Small Protein, Charged Ridge: Redesigning a Binder for a tRNA-Binding Domain

The target is the tRNA-binding domain of methionine--tRNA ligase from Clostridium acetobutylicum, an enzyme that loads methionine onto its tRNA. The binder is an 84-residue helical miniprotein. All the structures and binding outcomes here come out of a computer model; none has been measured.

Target sequence: DVDKLDLRVVKVLECEPVKKSKKLLKLKVELGGEERQVLSGISQFYKPEDLIGKKVVLVANLKPAKLMGQLSQGMILAVATDDDSKLYTLDIPEDIPTGSIVR

Starting design: GPLSSPASAAKALELIAEGVLSKEELFKILDEVDDDEEFRALFKDLLENDGDNPITRSIMRQLLRTTKAGRKFAEAVLKRVAQQ

The starting design lays two helices and a connecting loop across the target. Along the middle, the binder's L42, L46, I55 and I59 meet a largely nonpolar patch that includes the target's L24, L39, L62, A65, L67 and M68. At one edge, the binder's D36 and E38 form salt bridges with the target's K23. At the other, the binder's R65 pairs with the target's D84. Between them, the binder's N49 and N53 hydrogen-bond to the target's backbone. Each design below changes a few residues of the working design, meaning the best one so far, and replaces it only if predicted to be better.

1. This design carries P54T, I59N and R65L. P54 packs on the target's L62, and I59 sits among L24, L39 and L67. R65 salt-bridges to D84 and hydrogen-bonds to the backbone of T81 and D82. Status of the trio: predicted affinity greatly diminished versus the working design, which stays unchanged. T54 still touches L62, but N59 keeps only L67, L65 has no steady contact, and the whole pose shifts. A likely reason is that polar asparagine suits a greasy pocket poorly, while leucine cannot replace arginine's charge.

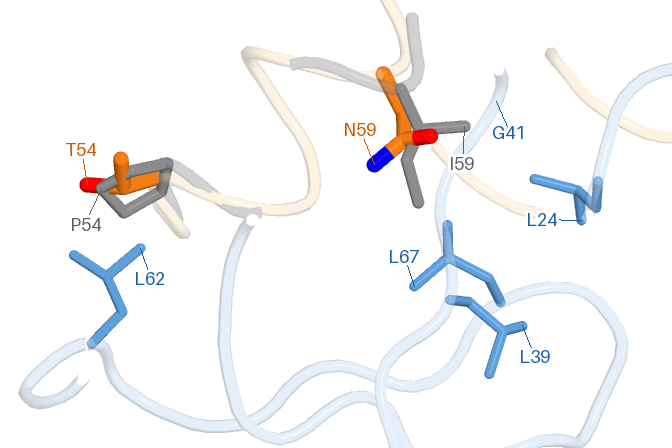
I59N and P54T beside the target's L24, L39, L62 and L67, with the old side chains in gray, the new ones in orange and the target's residues in blue. The close-ups each come from a single predicted structure, whose polar contacts are dashed; only those that persist from model to model count as bonds in the text.

2. Here the substitutions are I59E and R65K, at two positions just described: I59 in its nonpolar pocket and R65 by the acidic loop. As long as both are included, the binder is predicted to underperform the working design by a wide margin, so neither is kept. The model gives no trustworthy placement for the new side chains. A negative charge at 59 probably fits badly among leucines, though the pair cannot be separated.

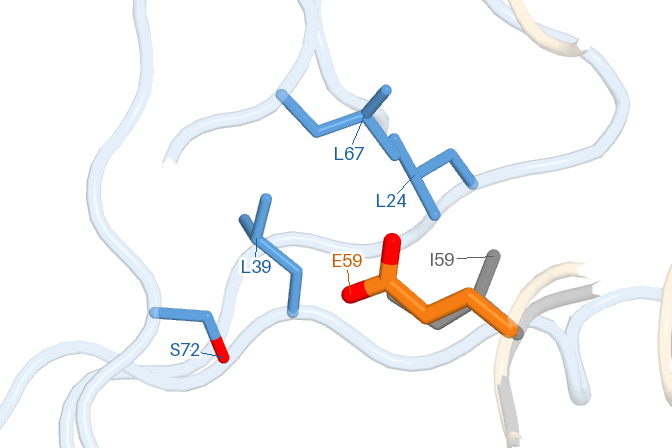
I59E, laid onto the earlier design's pose, near the target's L24, L39, L67 and S72.

3. This design combines E38D with I59M. E38 bonds to S21 and to the backbone of K22 and K23, and forms a salt bridge with K23. I59 is still in its leucine pocket. E38D with I59M vs. the working design: predicted equivalent, and the working design stays as it is. D38 keeps the K23 salt bridge and the K22 backbone bond, while M59 rests on L24, S40 and G41. Both swaps preserve the basic character of the side chain, acidic in one case and nonpolar in the other, which may be why little changes.

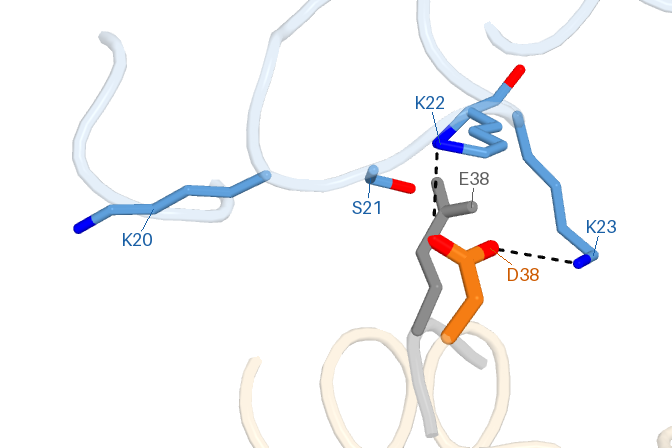
E38D facing the target's K20, S21, K22 and K23.

4. The substitutions are L42A, N49Q and L63Q. L42 packs on the target's K23, L67 and M68, N49 hydrogen-bonds to the backbone of K66, and L63 lies against K23. Taken together, the three appear to disfavor binding in the model's prediction, and they are dropped. All three new side chains make only faint contact, and E38 loses several of its bonds nearby. Alanine is probably too small to fill leucine's place, although the other two changes may contribute.

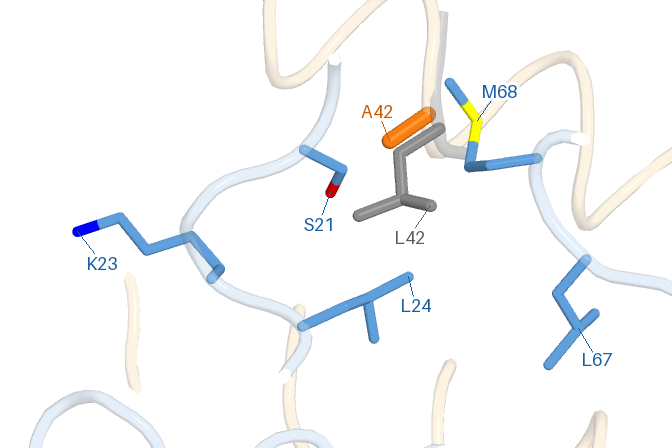
L42A near the target's S21, K23, L24, L67 and M68.

5. Now come D36K, L42F and L63Y. D36 forms a salt bridge with the target's K23, and L42 and L63 also touch that lysine. Status of this set: predicted affinity diminished versus the working design, which carries on without it. F42 finds S21, L24 and M68 but leaves K23 and L67, while K36 and Y63 have no steady contact. D36K puts a positive charge near a positively charged lysine, a plausible source of repulsion.

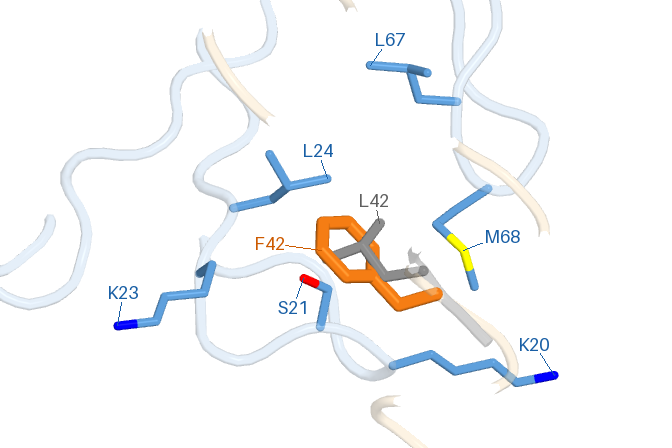
L42F among the target's S21, K23, L24, L67 and M68.

6. This design pairs P6N with T66Q. P6, on the first helix, has no steady contact, and T66 packs on the target's F45. As long as both are included, the binder is predicted to track the working design closely, so the pair is not adopted. N6 gains a hydrogen bond to the backbone of D82 and touches D83, and Q66 stays on F45. R65, however, loses its bond to the backbone of T81, which may offset some of the gain.

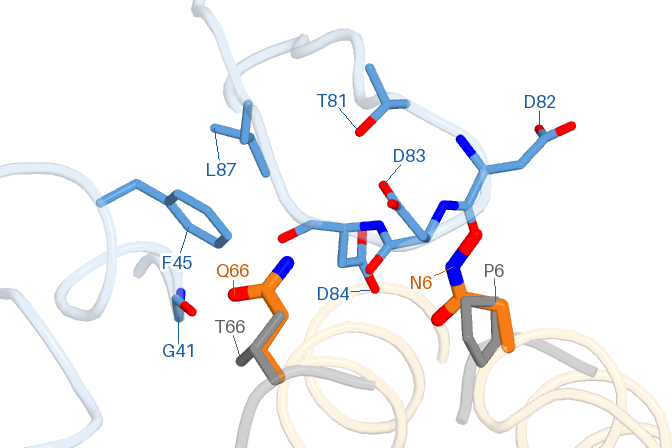
T66Q and P6N near the target's F45, D82, D83 and D84.

7. E38D returns, this time with R71K. E38 has the S21, K22 and K23 contacts described above; R71 touches nothing on the target. E38D with R71K vs. the working design: predicted stronger. Both are carried forward. D38 holds S21 and the backbone of K22 but gives up its salt bridge with K23, and K71 is as free of contacts as R71 was. L42 now reaches S21, yet I59 loses L39 and L67. These contacts do not explain the improvement, and neither substitution can claim it.

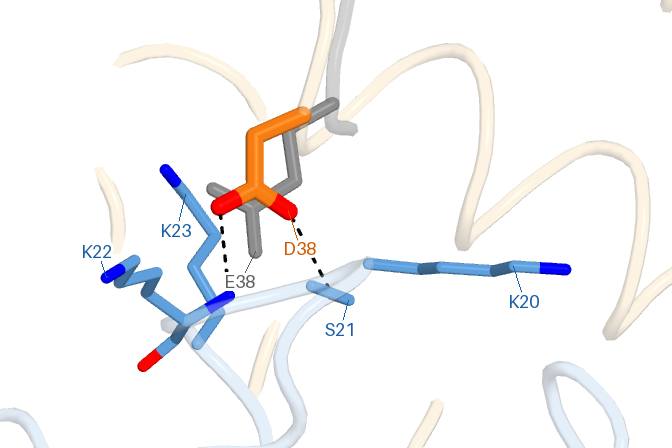
E38D near the target's S21, K22 and K23, in the design that also carries R71K.

8. The next substitutions are L42Q and T67A. In the working design, L42 packs on the target's S21, L24 and M68, and T67 rests on K23 and Q44. Taken together, they appear to disfavor binding strongly, by the model's estimate, and are left out. Q42 gains a hydrogen bond to S21 and still touches L24 and M68, but D38 loses its contacts with S21 and K22. A polar side chain is probably a poor trade against L24 and M68, though T67A may also play a part.

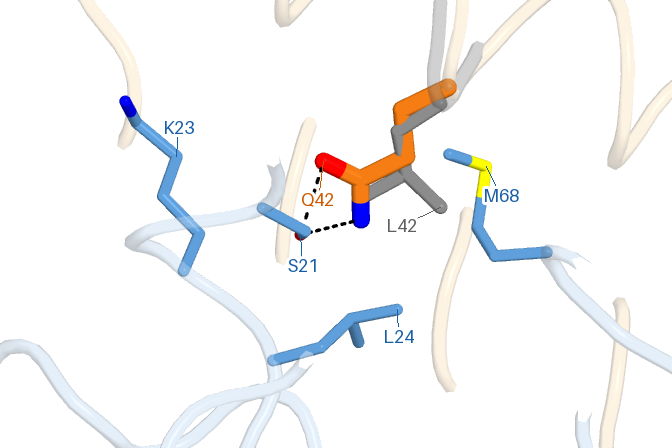
L42Q beside the target's S21, L24 and M68.

9. This design has D38Q, I55N and T66S. D38 bonds to S21 and the backbone of K22. I55 nestles among the target's L62, P64, A65, S72 and G74, and T66 touches F45 and D84. Status of the trio: predicted affinity sharply diminished versus the working design, which remains in place. N55 forms hydrogen bonds with S72 but keeps packing only on A65. The new bonds probably do not repay the lost nonpolar contact, and Q38 also gives up a negative charge near lysines.

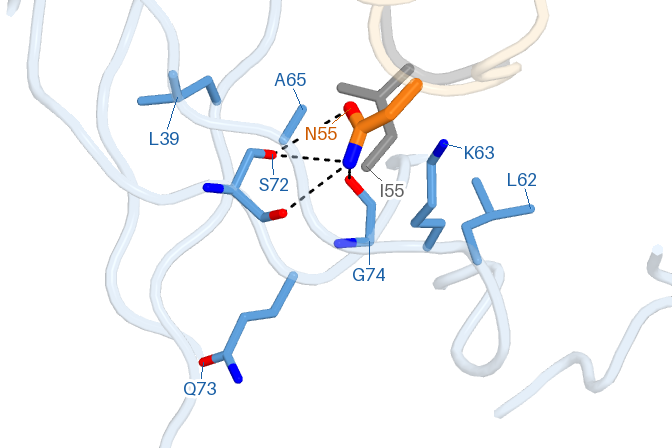
I55N near the target's L62, A65, S72 and G74.

10. V33I, L46A and N49Q come together here. V33 has no steady contact, L46 packs on the target's L67, and N49 touches L67 and bonds to the backbone of K66. As long as the three are included, the binder is predicted to track the working design closely, and they are not carried forward. A46 and Q49 are left with only faint contacts. Since trimming L46 to alanine comes at no visible cost, its packing may matter little, unless a partner compensates.

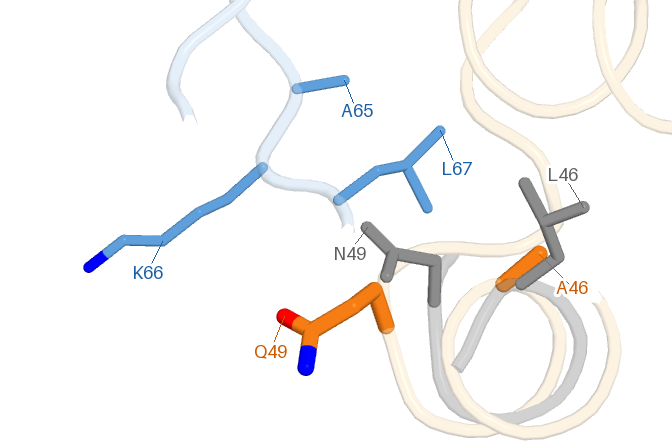
N49Q and L46A near the target's K66 and L67.

11. The substitutions are N53E and R65Y. N53 hydrogen-bonds to the backbone of the target's K63 and P64; R65 bonds to the backbone of D82 and salt-bridges to D84. N53E with R65Y vs. the working design: predicted far weaker, so both are discarded. E53 hardly meets K63, and Y65 retains only packing on D84. Tyrosine is aromatic but uncharged, so it probably cannot stand in for arginine beside acidic residues. N53E may add to the loss.

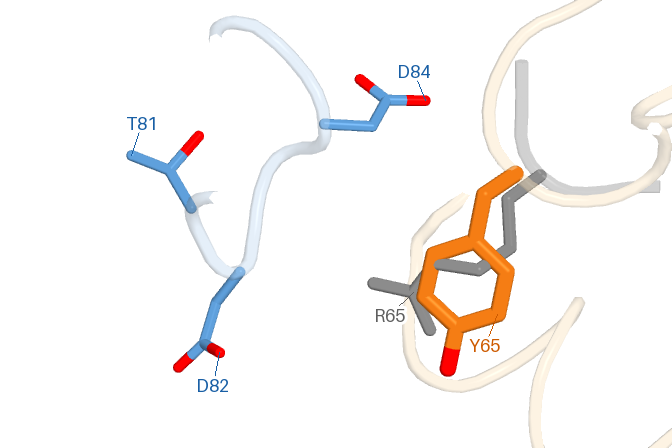
R65Y beside the target's T81, D82 and D84.

12. This design brings A10E, L46A and S58N. A10 touches nothing on the target, L46 packs on L67, and S58 packs on M75. Taken together, they appear to favor binding, according to the model, and all three join the working design. E10 stays clear of the target, A46 only brushes L67, and N58 keeps to M75. Elsewhere, I59 regains L39 and N53 picks up A65, while N49 loses its contacts with K66 and L67. With gains and losses this mixed, the contacts do not say which substitution helps.

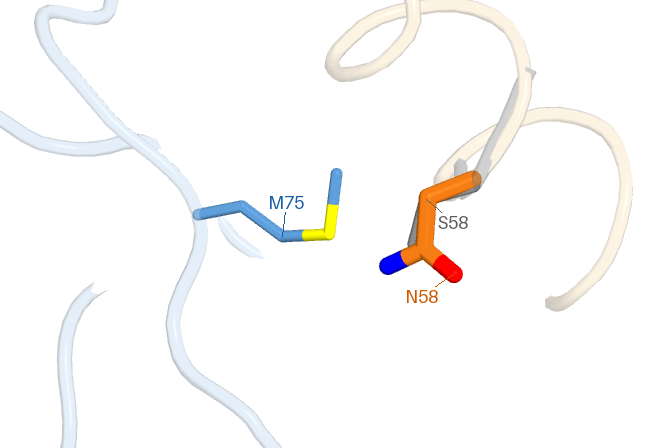
S58N against the target's M75.

13. Now N58I, R65K and T66I are tried. N58 packs on M75, R65 holds D82 and D84, and T66 touches F45 and D84 while its backbone hydrogen-bonds to Q44. Status of the set: predicted affinity heavily diminished versus the working design, which is kept. K65 preserves the salt bridge with D84 but loses the bond to the backbone of D82. I66 loses the backbone bond to Q44, and I58 stays on M75. Positive charge alone may not be enough at 65, though the three changes are entangled.

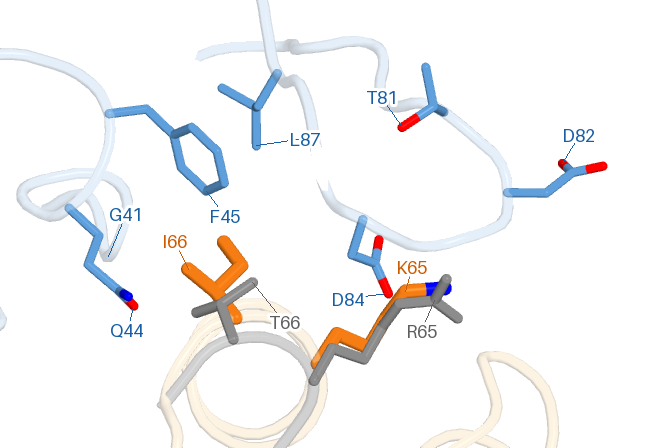
T66I and R65K near the target's Q44, F45, D82 and D84.

14. This design carries A41S, D45M and I59L. A41 barely grazes the target's M68. D45 packs on L67 and M68 and hydrogen-bonds to the backbone of M68, while I59 fills the pocket of L24, L39 and L67. As long as these are included, the binder is predicted to underperform the working design, and they are rejected. The pose changes: M45 packs on A65 and L67, S41 meets L67, and L59 all but leaves the surface. Methionine's side chain cannot supply the acidic group that D45 offers, which may matter here.

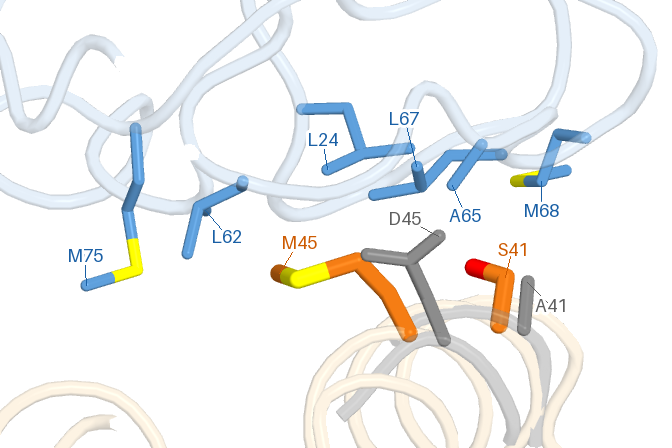
D45M and A41S near the target's A65, L67 and M68, with the old binder laid onto the new pose.

15. F39M, D45Y and R65A are next. F39 packs on the target's K23, D45 holds M68, and R65 holds D82 and D84. The trio vs. the working design: predicted far weaker, and none is kept. The model settles on no reliable pose, so the new contacts are unknown. Losing the charges of both D45 and R65 is a plausible cause, but F39M cannot be ruled out.

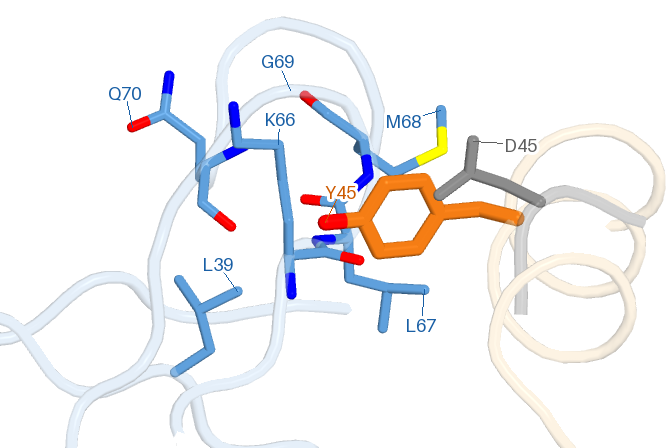
D45Y, laid onto the earlier design's pose, near the target's L67 and M68.

16. This design has P6A and T56I. P6 packs on the target's D83, and T56 just reaches A65. Taken together, they appear to be binding-neutral in the prediction, so the working design stands. A6 makes only slight contact with D82 and D84, while I56 packs on A65 and L67. The added nonpolar contact may be balanced by losses elsewhere, since I59 gives up L39 and N53 gives up A65.

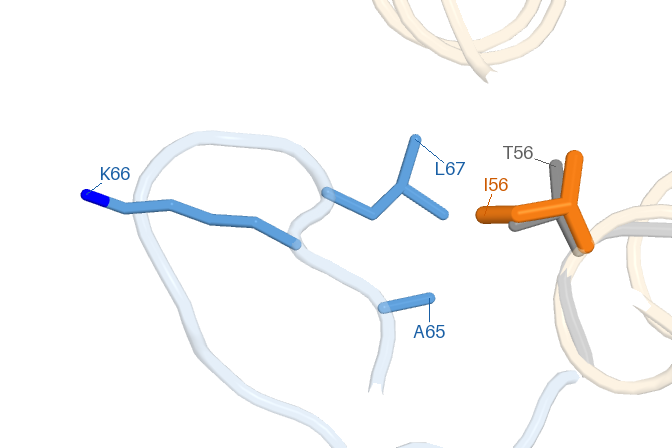
T56I near the target's A65 and L67.

The overall best is therefore the design from paragraph 12, which differs from the start by A10E, E38D, L46A, S58N and R71K and is predicted to bind better than it.

Final design: GPLSSPASAEKALELIAEGVLSKEELFKILDEVDDDEDFRALFKDALENDGDNPITRNIMRQLLRTTKAGKKFAEAVLKRVAQQ

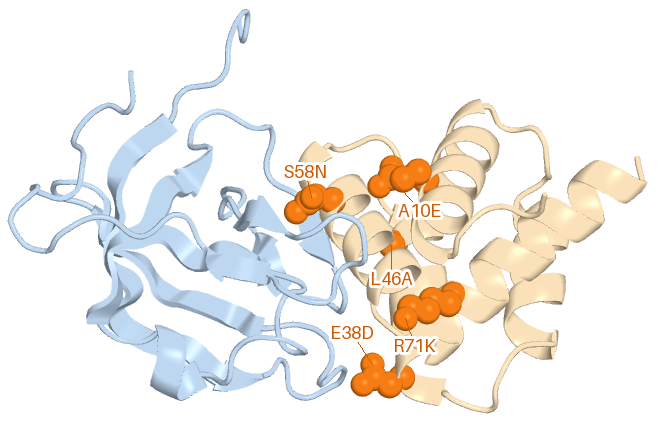
The whole final complex, with the target in pale blue, the binder in pale orange and the side chains that differ from the start as orange spheres.

What does this target want from a binder? The predictions favor nonpolar side chains at 42, 55 and 59, facing the target's leucine-rich patch. Leucine is the best choice seen at 42, where alanine, phenylalanine and glutamine all sit in losing sets. At 59, isoleucine or methionine is acceptable, while asparagine, glutamate and leucine appear only in weaker designs. Position 46 seems more forgiving, since alanine there appears in both an equivalent set and an improved one.

Charge matters at the edges. The predictions favor arginine at 65, beside the target's D82 and D84: every set that replaces it, even with lysine, falls far behind, though always with other changes present. Near the target's K22 and K23, they favor an acid at 38, with aspartate doing well, and probably at 36. Aspartate at 45 and asparagine at 53, which both bond to the target's backbone, also look worth keeping.

What to avoid is a polar or charged side chain in the nonpolar center, a positive charge facing K23, and the loss of arginine at 65. Because the substitutions always arrive in groups, these are leanings rather than proven rules, and the benefit of A10E, S58N and R71K remains unexplained.